# An antibody Fv against a TusA family sulfurtransferase

The starting design was an antibody Fv that sat across the strands of its target, a TusA family sulfurtransferase from Acetobacteraceae, reaching the N-terminal loop with its heavy chain and a helix with its light chain. Nothing was measured in the lab: the structures were predicted, and each effect was judged by how the modelled interface scored.

Target: MLKSMSDQPDQQLDIRSETCPMTFVRTRLKLDRMAKGELLEVLYAGEEPARNLPKTATEQGHAVILHEEGRLIIRKG

Starting design: VH: QVQLVQSGAEVKKPGASVKVSCKASGYTFTNYTTHWVRQAPGQGLEWMGYIYPKIGSIKYNEKFKGKATMTSDTSASTAYMELSSLRSDDTAVYYCARFDFYLGRFDYWGQGTTVTVSS VL: DIVMTQSPSTLSASVGDRVTITCKASQSVFNSLAWYQQKPGKAPKLLISDASSLASGVPSRFSGSGSGTEFTLTISSLQPDDFATYFCQQLAPMPFTFGQGTKLEIK

Co-folded model of the target and the binder:
Amino acid sequence: MLKSMSDQPDQQLDIRSETCPMTFVRTRLKLDRMAKGELLEVLYAGEEPARNLPKTATEQGHAVILHEEGRLIIRKG
Amino acid sequence: QVQLVQSGAEVKKPGASVKVSCKASGYTFTNYTTHWVRQAPGQGLEWMGYIYPKIGSIKYNEKFKGKATMTSDTSASTAYMELSSLRSDDTAVYYCARFDFYLGRFDYWGQGTTVTVSS
Amino acid sequence: DIVMTQSPSTLSASVGDRVTITCKASQSVFNSLAWYQQKPGKAPKLLISDASSLASGVPSRFSGSGSGTEFTLTISSLQPDDFATYFCQQLAPMPFTFGQGTKLEIK
């Protein structure tokens, strides 16, 4: 059974109060504990995480499936 | 029976605008991102961006910022894309497609809308 | 942007042949790779997602392999219905990008 998008996301991470490198570290740690195909919603603040979180998630084998100001949805690879 | 039905072909002069519709049925429209993809004659496919009605999120491919405007009408389960200041190189077939977040794929596509821009 | 490069651009083959089409990414997309079939005047049809996962209703003669930067689509025994253009697409980072296409012509 596929999960409905109305039940999304599987995991949430609020790092709006964090700065580099903790934005990256916390996001990576959360993704490391997730199963393939699970969705992580990340709430962030600032231009640095907006540029670098999608890049680092992709470099680690995940997919960025939604990206708006202050919000990412990452599908665990 | 998931279905995306697009509006009919359009012929426009340079400088005009066009609004293409994509009506969804068979699923909860607001739970999915709806994406737009163009295909110029005899050429490949280009991703243009998406709209996510659940949260009002819109993302454009930078190439199409200022050219395309994406909107939706959730009560009609319909996505729209307006192309402004049309030029001959905007001539293409425009597709809408649904993205499934969990499977990570575009599982359903509209039939396409041909937009022809000529003097 | 990640550039997706397909080879060959055109492929001629006979019914019953085993054919392969390759797709190369300019940087790693891991497994976030889809394959599509497109017939003239029709929308693309999803064949494979996540590099190797066959979409519902797609014949088992289609298979996908690869990861990172190099991917292949294989048709194990070509059928007349397989005459079409094939595209790969990466879905790792936005903007999502497509290969330029491979036209499969049946001899």

Numbering is sequential along each chain; antibody residues are marked heavy or light.

Heavy F99, heavy F101 and light M94 gathered around target I65, while the CDR-H3 backbone and light D50 held target R75. Light A92 paired its backbone with that of target V64.

## CDR-H3 and CDR-L3 over the strands

Step 1 combined heavy L103A and light A92H. Both original residues made backbone hydrogen bonds, the leucine to target R75 and the alanine to target V64. The pair scored far below the start. No reliable pose emerged, and the two mutations' effects could not be separated.

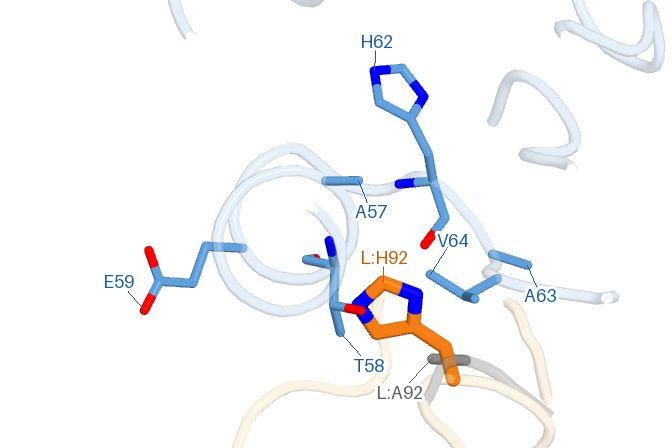
Light A92H is laid onto the earlier pose near target T58, A63 and V64, with the old side chain gray, the new one orange and target residues blue. The close-ups each come from a single predicted structure, whose polar contacts are dashed; the text goes by what most predictions agree on, which may be fewer bonds.

Step 2, heavy Y102T, replaced a tyrosine that lay against target K3, M5 and L39 and bonded through its backbone to target R75. Predicted affinity decreased sharply. The complex could not be modelled with confidence, though the ring's packing may have mattered in this background.

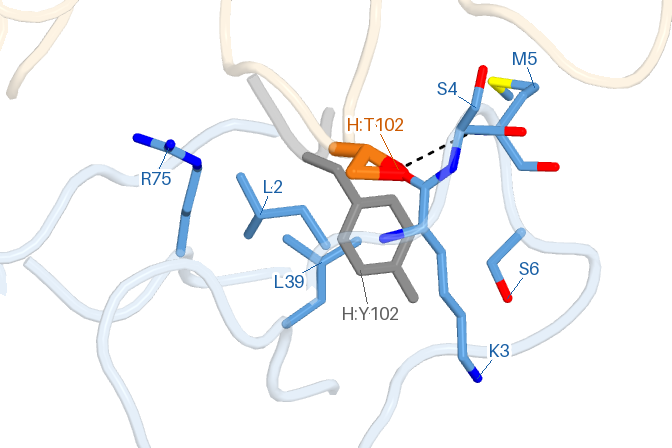
Heavy Y102T is shown with target K3, M5, L39 and R75.

Step 3 exchanged the same tyrosine for serine, heavy Y102S. The calculation strongly disfavored it. Placement was again uncertain; plausibly, nothing in the starting design made up for the missing ring.

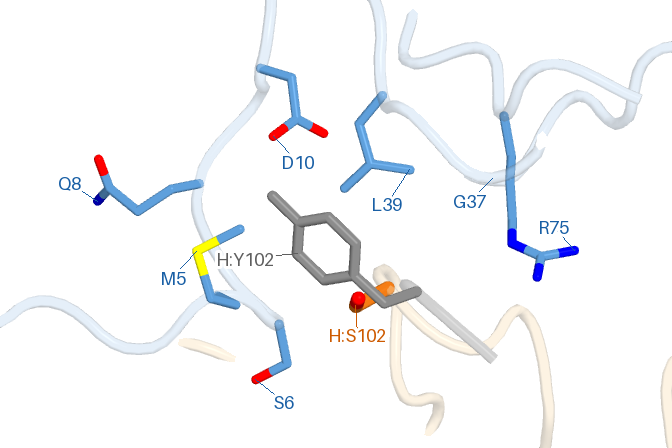
Heavy Y102S appears beside target M5, S6, L39 and R75.

Step 4, light M94W, changed the methionine resting on target I65 and L66. The variant was far inferior to the start by the score. It gave no dependable pose, but a rigid indole might not fit where a flexible methionine did.

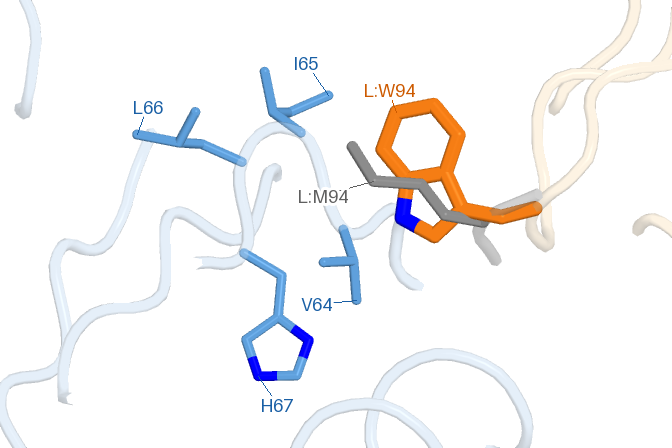
Light M94W is shown along target V64 to H67.

Step 5, light P93I, replaced the neighboring proline, which touched target T58. It scored far above the start and became the working design. The isoleucine covered both P54 and T58 on the target helix. Light M94 traded target I65 for V64 and H67, and heavy F101 lost target L66. Broader hydrophobic contact with the helix probably helped, perhaps along with a less constrained backbone.

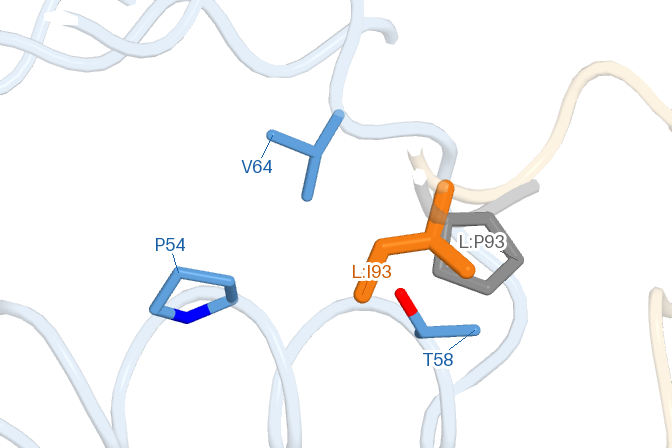
Light P93I appears with target P54, T58 and V64.

Step 6, heavy F101V, shortened a residue that now packed against target L39, I65 and I73, its backbone bonded to target R75. Predicted affinity decreased greatly from the working design. Valine touched target M5, L39 and I65 but lost I73 and the R75 bond, suggesting that the ring both filled this hydrophobic patch and positioned the loop.

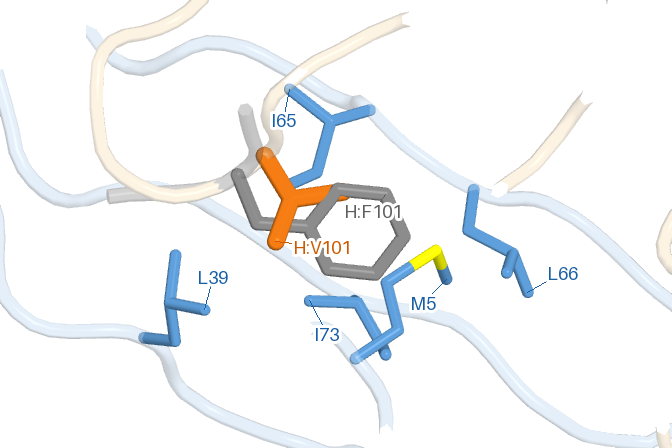
Heavy F101V is shown among target M5, L39, I65 and I73.

Step 7, heavy Y102W, enlarged the ring then lying against target K3, D10 and L39. It scored far below the working design. Without a trustworthy pose the cause stayed unclear, but aromatic character alone was apparently insufficient.

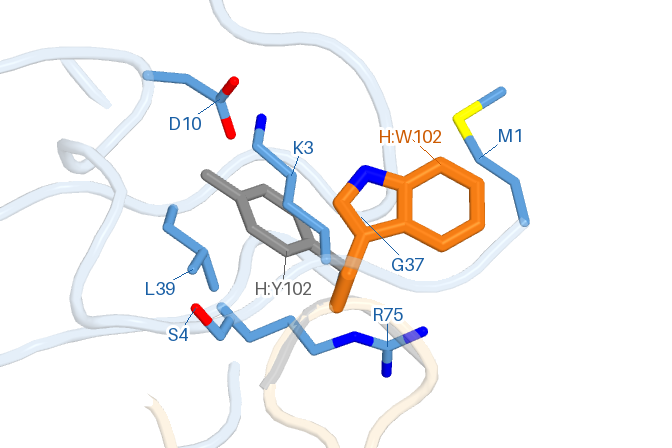
Heavy Y102W appears near target K3, D10, L39 and R75.

Step 8 paired heavy L103Y with light F96Y. The leucine's backbone bonded to target R75, while the phenylalanine only grazed target V64 and I65. The combination was heavily disfavored by the calculation. No convincing complex was predicted; either extra bulk in CDR-H3 or a hydroxyl near nonpolar residues could have been responsible.

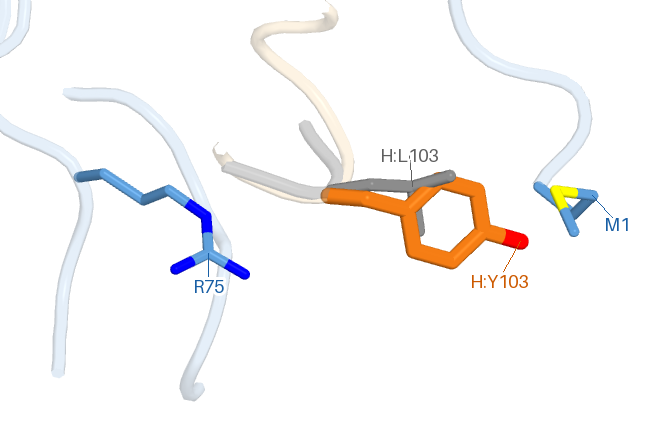
Heavy L103Y is laid onto the earlier pose beside target M1 and R75.

## The light chain around target V64

Step 9, light A92V, added branching to the alanine whose backbone paired with target V64. It was inferior to the working design by the score. Valine kept that bond and reached target T58, but light I93 lost target P54 and light M94 lost target H67. The added bulk seemed to disturb its neighbors' packing.

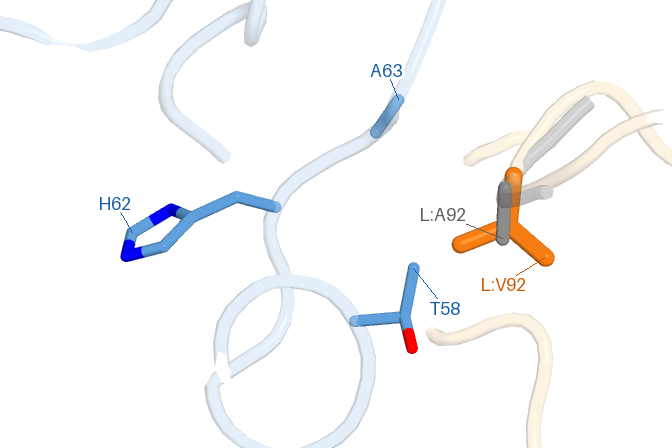
Light A92V is shown with target T58, H62 and A63.

Step 10 put proline in place of that alanine, light A92P. Predicted affinity decreased steeply. The pose was unresolved, but proline lacks an amide hydrogen and restricts the backbone, either of which could have upset the pairing with target V64.

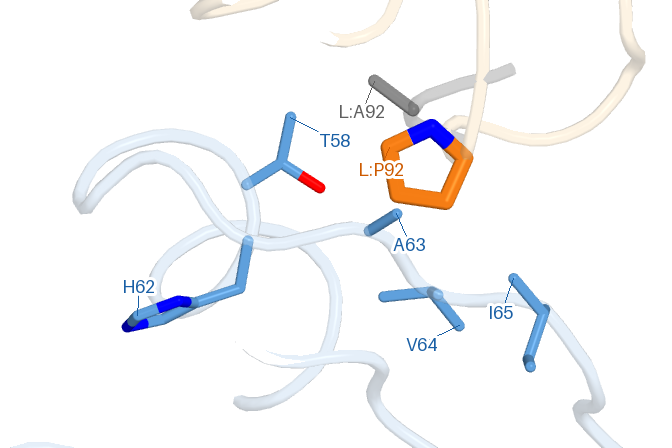
Light A92P is laid onto the earlier pose near target T58, A63 and V64.

Step 11, light F96L, removed the ring that brushed target V64 and I65. The variant scored far below the working design and could not be placed reliably. Such slight contacts did not explain the result; the ring may have supported the antibody's own loops.

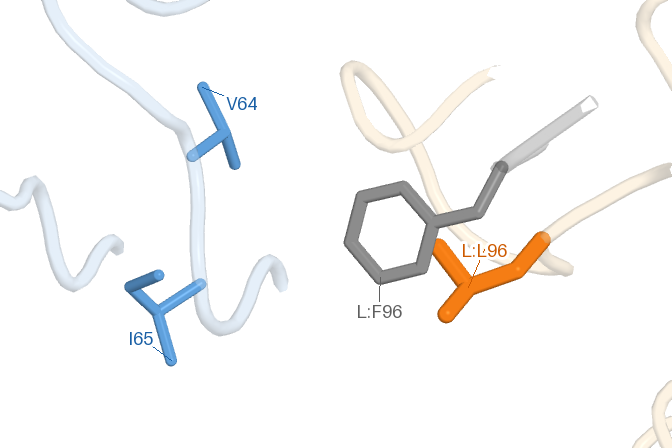
Light F96L appears beside target V64 and I65.

## The heavy chain, the N-terminal loop and the charged strand residues

Step 12 combined heavy N31R and heavy Y102T. The asparagine had only skimmed target M5 and S6, while the tyrosine lay against target K3, D10 and L39. The calculation favored the pair, and both joined light P93I in the working design.

The arginine packed against target M5 and formed a salt bridge with target D7. The threonine bonded to the backbone of target S6 and kept its own backbone bond to target R75. Heavy Y32 gained target S6 and heavy Y52 gained target D7, although heavy F101 lost its bond to target R75. A new polar hold on the N-terminal loop may have made the ring dispensable. Still, heavy N31R was never tried alone, and light P93I had been absent in step 2, so neither new mutation could take sole credit.

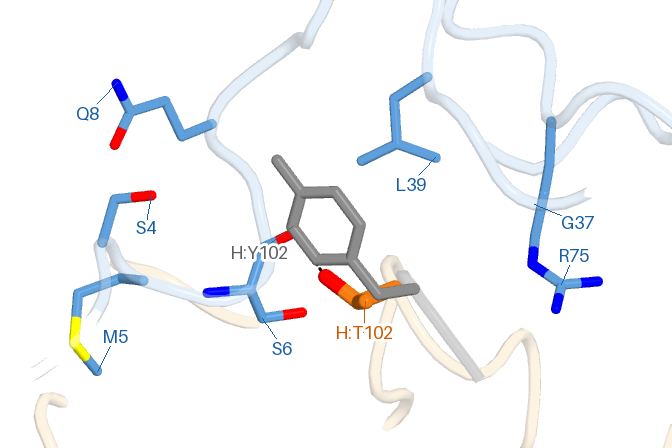
Heavy Y102T is shown with target M5, S6, L39 and R75.

Step 13, heavy Y52D, replaced a tyrosine that hydrogen-bonded to target D7 and packed against target D7 and L66. It was far inferior by the score. Aspartate made a salt bridge with target R71 but sat close to target E68, and nearby heavy residues lost contacts. Charge repulsion and lost packing probably outweighed the new bridge.

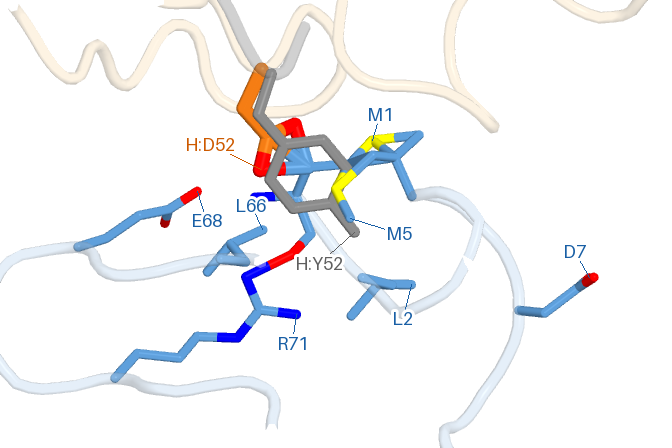
Heavy Y52D appears among target D7, L66, E68 and R71.

Step 14, heavy I55Y, changed an isoleucine resting on target E68. Predicted affinity increased, and the mutation was carried forward. The tyrosine lay against target R71, and light M94 regained target I65. An aromatic face suits arginine's long side chain and flat charged end, which may explain the gain.

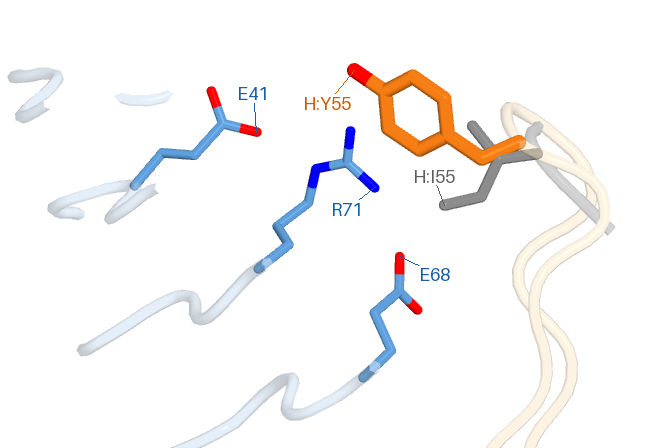
Heavy I55Y is shown with target E41, E68 and R71.

Step 15, heavy G104F, added a ring where glycine made only marginal contact with target R75. It scored far below the working design. No pose was well supported; the loop may have needed glycine's small size or backbone freedom.

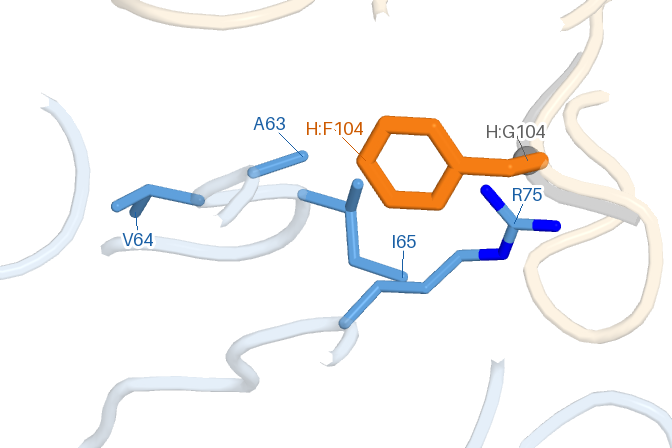
Heavy G104F is laid onto the earlier pose near target A63, V64, I65 and R75.

## What the target wants from a binder

The best design came from step 14 and carried heavy N31R, I55Y and Y102T with light P93I. It scored far above the start, with a confidently predicted interface.

Final design: VH: QVQLVQSGAEVKKPGASVKVSCKASGYTFTRYTTHWVRQAPGQGLEWMGYIYPKYGSIKYNEKFKGKATMTSDTSASTAYMELSSLRSDDTAVYYCARFDFTLGRFDYWGQGTTVTVSS VL: DIVMTQSPSTLSASVGDRVTITCKASQSVFNSLAWYQQKPGKAPKLLISDASSLASGVPSRFSGSGSGTEFTLTISSLQPDDFATYFCQQLAIMPFTFGQGTKLEIK

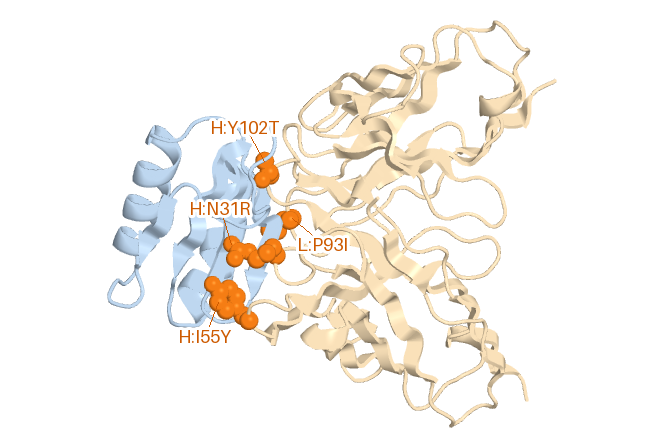
The whole final complex is shown with the target pale blue, the binder pale orange and side chains that differ from the start as orange spheres.

The predictions favored a hydrophobic center over target I65, L66 and I73, supplied by aromatic heavy F99 and F101 and flexible light M94, with branched light I93 covering the helix. Backbone bonds anchored it: small light A92 to target V64, and heavy T102 and L103 to target R75, which also paired with acidic light D50. At the rim, they favored positive heavy R31 and aromatic heavy Y52 near target D7, and heavy Y55 against target R71. Heavy T102 was favored only in the company of heavy R31 and light I93.

The calculations argued against extra bulk at light 92, light 94 or heavy 104, against removing the rings at heavy 101 or light 96, and against an acid at heavy 52, beside target E68.